# Tuning a nanobody against CutA

The starting nanobody: EVQLLESGGGEVQPGGSLRLSCAASGFTFSKYTMSWYRQAPGKQREWVSVILAPGVTTYAESVKGRFTISRDNAKNTLYLQMSSLRAEDTAVYYCAKLEAEFHRSRYYWGQGTLVTVKP

Its target, the divalent-cation tolerance protein CutA from Thermus thermophilus: MEEVVLITVPSEEVARTIAKALVEERLAACVNIVPGLTSIYRWQGEVVEDQELLLLVKTTTHAFPKLKERVKALHPYTVPEIVALPIAEGNREYLDWLRENTG

Predicted starting complex, target first:
């Protein structure tokens, strides 16, 4: 099953480093780096706002366990956001390419 | 307290080499992402290279193949080996520590070391 994994990162250099590692190691077929993310969240009793980037990671259910552990090892956050969403439908040729380049 | 002390800057001819060092103290060096940044006169500070805690590295395109970032966790020291230096590499180079947890991050900066590549 194909998945999109959402990962937030603190900076472009961290984003590029993680994205390249995932693609080079075939844990993901593609990673989009989306800048301009504003994160609003509760921290130590206060609502705070920070700037981050979003990674859209194209991968498979089979690759996800290793992908998760690799991101945890690379990611500077102590508890990184790593959330997988199943791809319900897609362009068949693209999904074929995704599977061929993952694993 | 976090302290980052850069050294190794100086004047060099084009094509030359320098090794920058950053002595770190006040934190568990091996657990943190470390970076080099630089700032040329009249320009914004720009990222040069990063090394993640497990040792994975990435470089800005302008320095790829010429600069090598490394860390010695036993000596709490970050390095930047620079070679094939060009006039456009002239800048104050900064060591940076990234402190991050959940969605929050903060950079700690050293004082900088000047690298001048004479034309």

All structures and binding effects here are predicted, not measured. Residues are numbered sequentially along each chain, without an antibody scheme.

The nanobody's CDR2 and nearby framework rest on target helices at Glu13, Thr17, Ala73 and Leu74. CDR3 meets the target loop from Pro76 to Val79 and the strand residues Tyr41, Trp43 and Glu52. Each mutant is built from and compared with the current lead, initially this design.

## 1. A100G+S105Y

Q: In CDR3, Ala100 lies against target Pro76 and Tyr77, while Ser105 grazes Pro10. What does A100G+S105Y do?

A: Predicted binding is greatly improved, making this the current lead. Gly100 forms a backbone hydrogen bond with target Thr78; Tyr105 contacts target Pro10 and Tyr77 and hydrogen-bonds to Gln51's backbone. Glycine may allow a closer approach while tyrosine fills space, but their contributions cannot be separated.

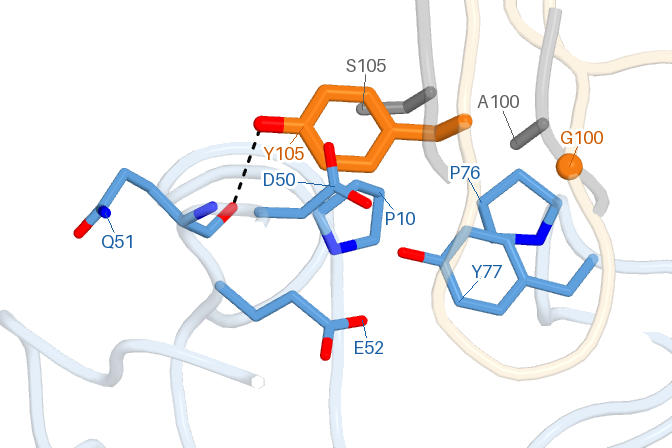
A100G+S105Y near target Pro10, Gln51, Pro76 and Tyr77, with old side chains gray, new ones orange and target residues blue. The close-ups each come from a single predicted structure, whose polar contacts are dashed; only those that persist from model to model count as bonds in the text.

## 2. F102N

Q: Phe102 touches target Trp43 and Val79, sharing a backbone hydrogen bond with the latter. How does F102N fare?

A: Predicted binding is essentially unchanged, so the lead stays. Asn102 makes little contact, but binder Glu101 takes over the backbone bond to Val79, perhaps compensating.

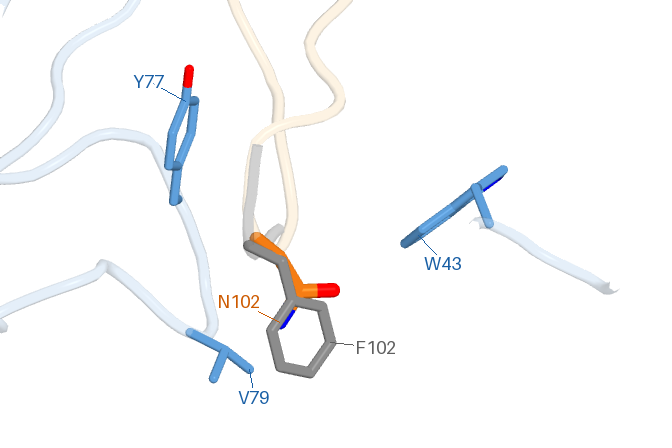
F102N beside target Trp43, Tyr77 and Val79.

## 3. G100S+F102Q+Y105A

Q: Gly100 bonds to target Thr78, Phe102 meets Trp43 and Val79, and Tyr105 covers Pro10 and Tyr77. What follows from G100S+F102Q+Y105A?

A: The predicted effect is strongly negative, and no reliable pose emerges. Crowding at position 100 or losing the aromatic rings could be responsible.

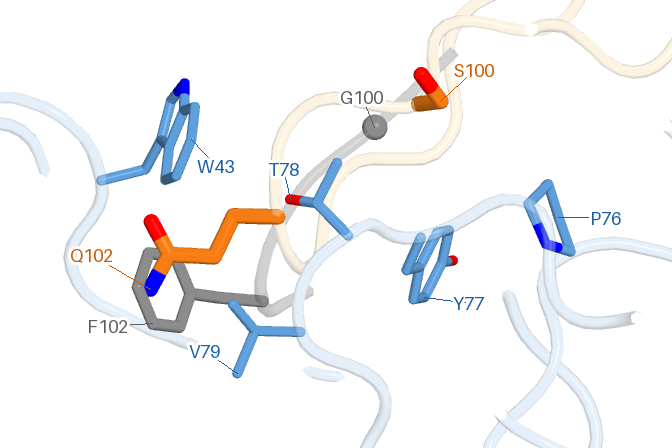
G100S and F102Q near target Trp43, Thr78 and Val79, with the old binder overlaid on the new pose.

## 4. L98K+G100F+R104M

Q: Leu98, Gly100 and Arg104 engage target Pro76, Thr78 and Trp43, respectively. What about L98K+G100F+R104M?

A: Predicted binding is sharply reduced, and the binder cannot be placed confidently. A ring may not fit where glycine sat, though the other mutations could contribute.

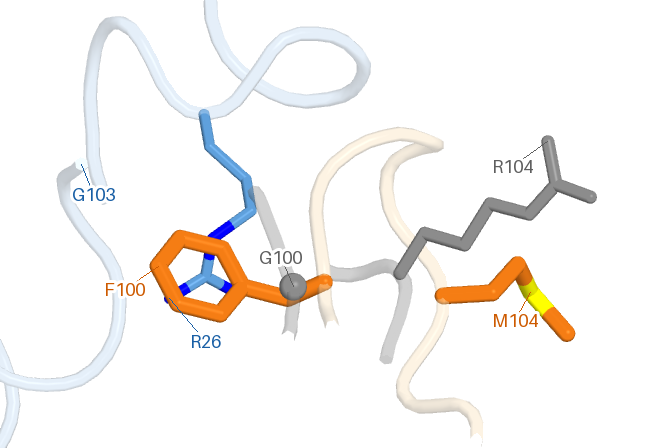
G100F and R104M with target Arg26 and Gly103, the old binder overlaid on the new pose.

## 5. E99Y+F102Y+H103T

Q: Glu99 skims target Pro76, and Phe102 contacts Trp43 and Val79. His103 nestles among target Thr8, Ser39, Tyr41, Glu52 and Glu81. What does E99Y+F102Y+H103T change?

A: The predicted effect is large and negative. Tyr99 hardly engages and Tyr102 preserves the old contacts, but Thr103 retains only target Tyr41 and the hydrogen bond to Glu52. Threonine probably underfills the histidine's site.

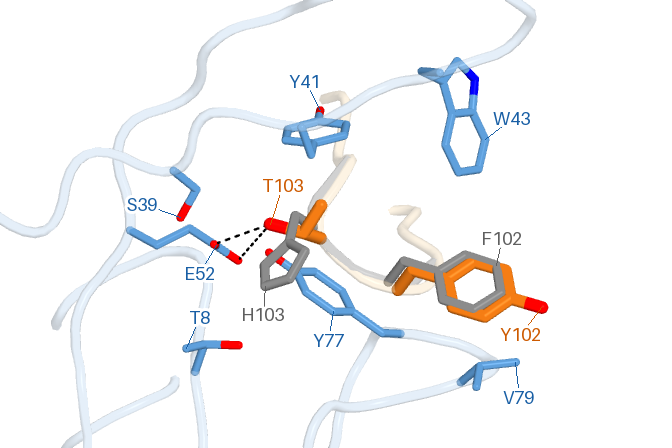
F102Y and H103T near target Tyr41, Trp43, Glu52 and Val79.

## 6. T58N

Q: In CDR2, Thr58 touches and hydrogen-bonds to target Thr17. Does T58N matter?

A: Predicted binding is improved, and this becomes the current lead. Asn58 keeps both interactions, while binder Arg104 gains contact with target Val48. The contacts do not clearly explain the gain.

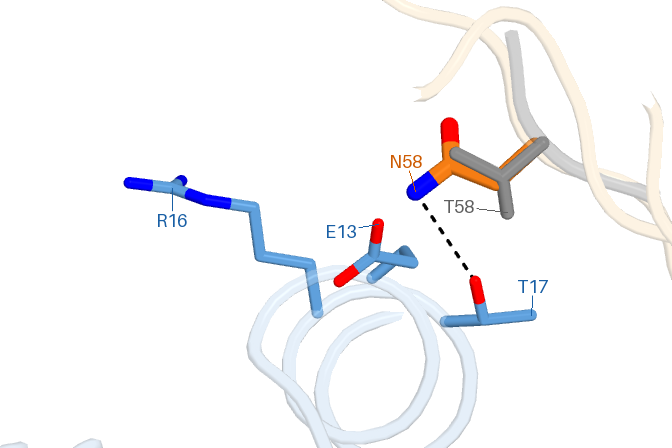
T58N beside target Glu13, Arg16 and Thr17.

## 7. G100L+F102R

Q: Gly100 and Phe102 pair with the target backbone at Thr78 and Val79. How does G100L+F102R behave?

A: Predicted binding is much reduced, with no dependable pose. Leucine may obstruct backbone pairing, although arginine's role is unresolved.

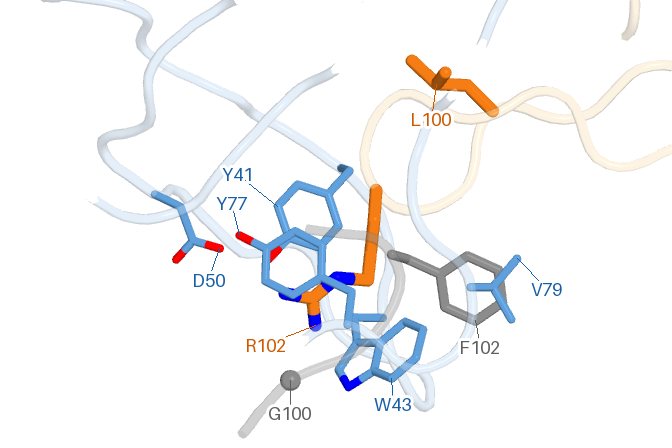
G100L+F102R near target Trp43, Tyr77 and Val79.

## 8. E101F+Y105V

Q: Glu101 leans on target Trp43; Tyr105 contacts target Pro10, Asp50, Gln51 and Tyr77. What comes of E101F+Y105V?

A: The predicted effect is strongly negative. Phe101 adds contacts with target Thr78 and Val79, but Val105 loses Asp50 and the Gln51 hydrogen bond. Valine's short reach may be costly, as may removing glutamate's charge.

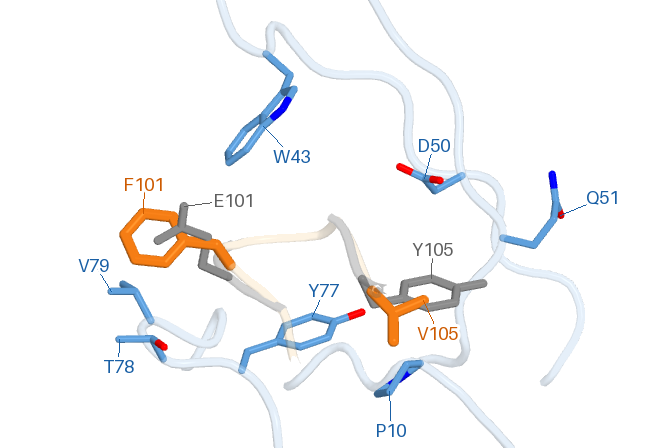
E101F+Y105V among target Pro10, Trp43, Gln51 and Tyr77.

## 9. T57I+F102Q

Q: Thr57 only brushes target Thr17, while Phe102 sits against Trp43 and Val79. What does T57I+F102Q do?

A: Predicted binding is about unchanged, and the lead stands. Ile57 stays peripheral. Gln102 still touches target Val79 but loses its backbone bond and the Trp43 contact, suggesting these are dispensable.

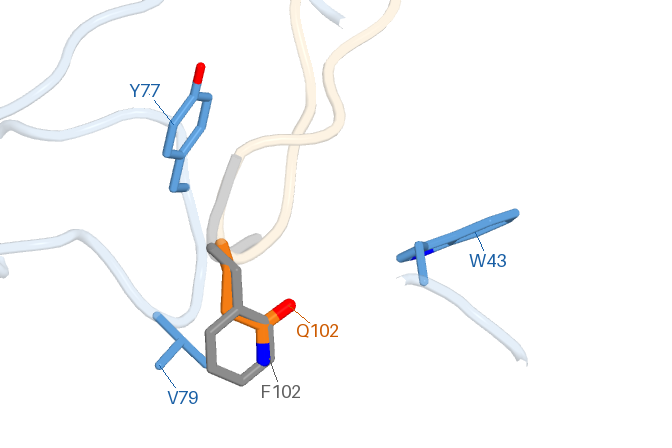
F102Q beside target Trp43, Tyr77 and Val79.

## 10. T33M+G100F+Y105W

Q: CDR1's Thr33 grazes target Leu74 and Pro76, Gly100 bonds to Thr78, and Tyr105 bonds to Gln51. What happens with T33M+G100F+Y105W?

A: Predicted binding is greatly reduced, and the pose is uncertain. All three side chains grow, so crowding is plausible.

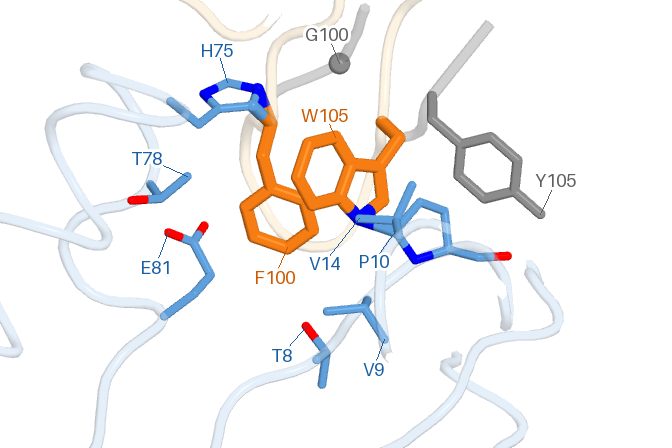
G100F and Y105W near target Pro10, Thr78 and Glu81.

## 11. F102Q

Q: Phe102 rests on target Trp43 and Val79. What does F102Q do alone?

A: It leaves predicted binding roughly unchanged and is not adopted here. Gln102 keeps only the contact with target Val79, again implying that the ring is optional.

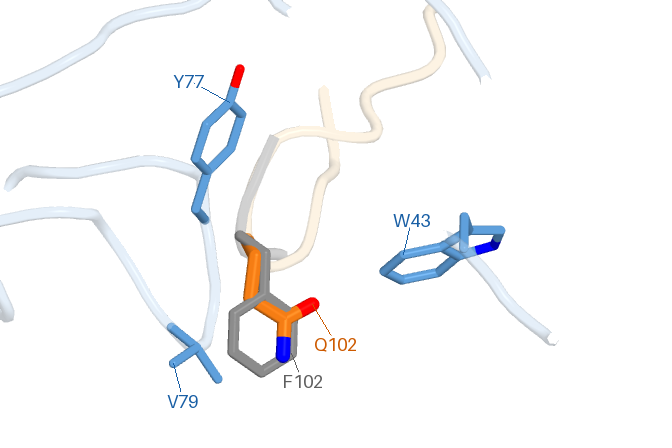
F102Q with target Trp43, Tyr77 and Val79.

## 12. T33V+G100A+Y105S

Q: Thr33 lies near target Pro76, while Gly100 and Tyr105 bond to Thr78 and Gln51. How does T33V+G100A+Y105S fare?

A: A large negative effect is predicted. Val33 and Ala100 touch target Pro76 and Ser105 touches Pro10, but both hydrogen bonds vanish. Reversing mutant 1 is the likely cause.

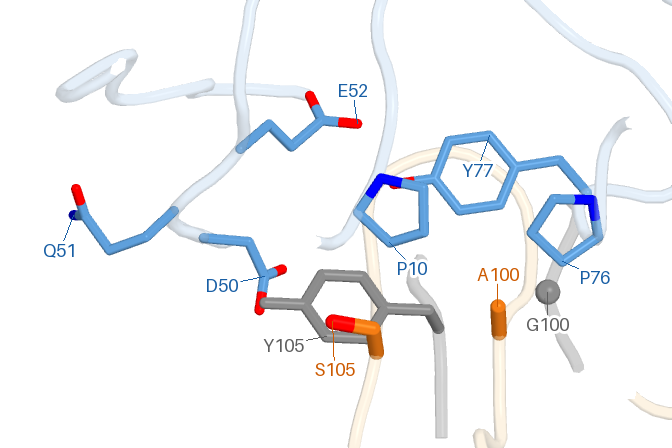
G100A and Y105S near target Pro10, Gln51, Pro76 and Tyr77.

## 13. V50Y

Q: CDR2's Val50 scarcely reaches target Glu13 and Thr17. What is the effect of V50Y?

A: Predicted binding is sharply reduced. Tyr50 contacts target Glu13 and Val14 and hydrogen-bonds to Thr17, but binder Leu52 loses Thr17, and Pro54 leaves target Ala73 and Leu74. The ring seems to displace its CDR2 neighbors.

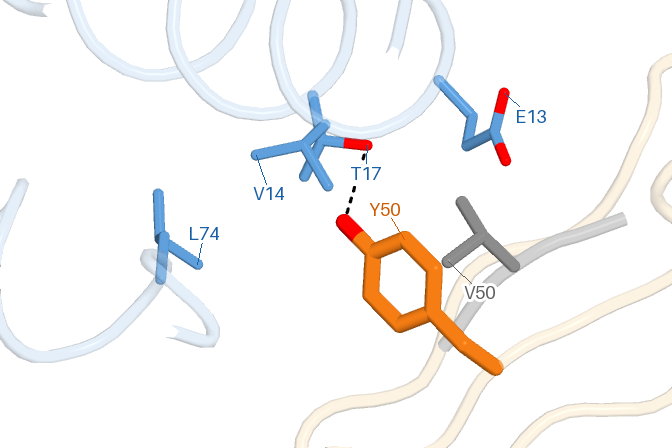
V50Y among target Glu13, Val14, Thr17 and Leu74.

## 14. V50H+N58Y+E101Y

Q: Val50 skims target Glu13, Asn58 bonds to Thr17, and Glu101 touches Trp43. What about V50H+N58Y+E101Y?

A: The predicted effect is strongly negative. The pose shifts: His50 meets target Pro76, Tyr58 spans both helices and Tyr101 adds Val79, while framework Tyr37 and Trp47 lose target Glu13. The added bulk probably disrupts the original seating.

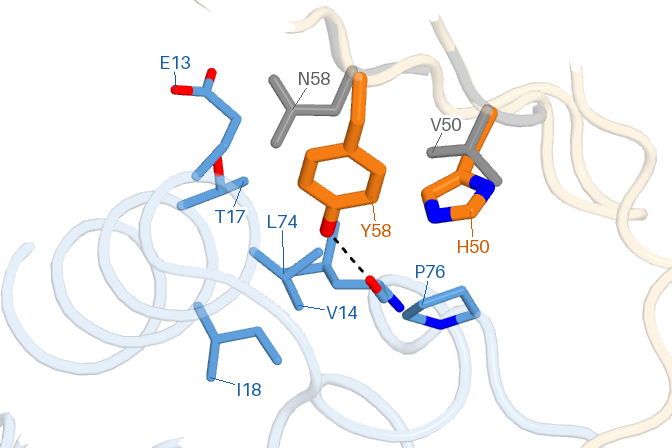
V50H and N58Y near target Glu13, Thr17 and Pro76, with the old binder overlaid on the new pose.

## 15. L52S+P54L+G100Q

Q: Leu52 contacts target Thr17 and Leu74, Pro54 contacts Ala73 and Leu74, and Gly100 bonds to Thr78. What follows from L52S+P54L+G100Q?

A: Predicted binding is much reduced, without a trustworthy pose. Both helix packing and backbone pairing may suffer.

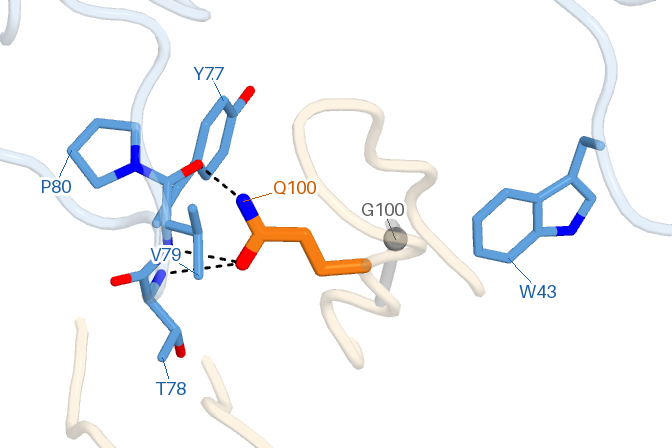
G100Q near target Tyr77, Thr78 and Val79, with the old binder overlaid on the new pose.

## 16. E99V+G100Y+H103L

Q: Glu99 brushes target Pro76, while Gly100 and His103 hydrogen-bond to target Thr78 and Glu52. What does E99V+G100Y+H103L do?

A: Its predicted effect is large and negative, leaving the binder's placement unclear. Tyrosine may crowd the target loop, and leucine's side chain cannot hydrogen-bond.

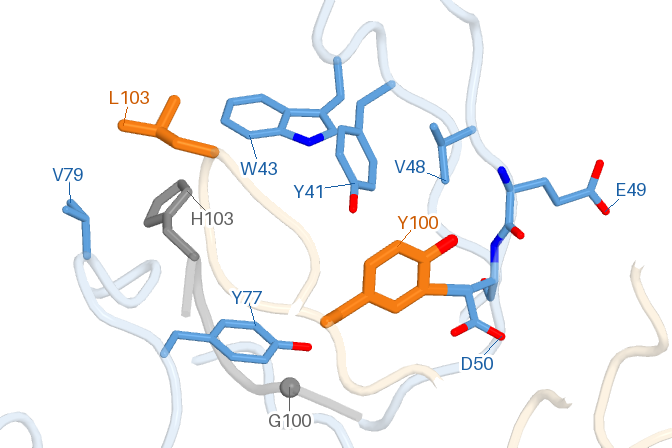
G100Y and H103L near target Tyr41, Trp43 and Tyr77, with the old binder overlaid on the new pose.

## 17. V50L+T57I+F102Q

Q: Val50 and Thr57 lightly touch the target helix around Thr17, and Phe102 meets Trp43 and Val79. How does V50L+T57I+F102Q fare?

A: The predicted effect is positive, giving a new lead. Leu50 fits against target Glu13, Val14 and Thr17, while Ile57 makes no steady contact. Gln102 touches target Val79, whose backbone now pairs with binder Glu101. Since T57I+F102Q was neutral, V50L is the likely contributor, apparently filling a gap without displacing its neighbors.

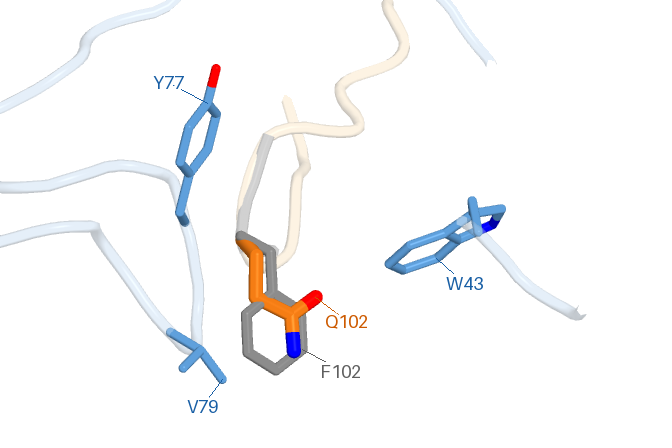
F102Q near target Trp43, Tyr77 and Val79.

## What CutA wants from a binder

Mutant 17 is the best design overall. It carries V50L+T57I+T58N+A100G+F102Q+S105Y, and its predicted binding is greatly improved over the start, with a confidently modelled interface.

Final sequence: EVQLLESGGGEVQPGGSLRLSCAASGFTFSKYTMSWYRQAPGKQREWVSLILAPGVINYAESVKGRFTISRDNAKNTLYLQMSSLRAEDTAVYYCAKLEGEQHRYRYYWGQGTLVTVKP

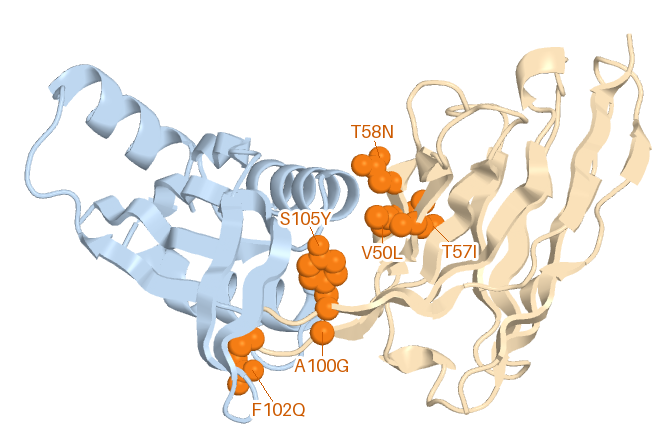
The final complex, with the target pale blue, the binder pale orange and side chains that differ from the start as orange spheres.

In CDR3, the predictions favor Gly100 for backbone pairing with target Thr78, a polar His103 ring beside target Tyr41 and Glu52, and Tyr105 to cover target Pro10 and Tyr77 while bonding to Gln51. Every mutant replacing one of these fares much worse, although each carries other mutations too. Position 102 is tolerant, accepting phenylalanine, asparagine or glutamine.

Against the helices, the predictions favor a medium aliphatic side chain, Leu50, and a polar Asn58. Binder Leu52, Pro54 and Val56 supply nonpolar contact around target Leu74, while framework Tyr37 and Trp47 hold target Glu13.

The predictions argue against adding a side chain at 100, shrinking 103 or 105, or placing a ring at 50. Extra local contacts appear to help only when the rest of the interface stays seated.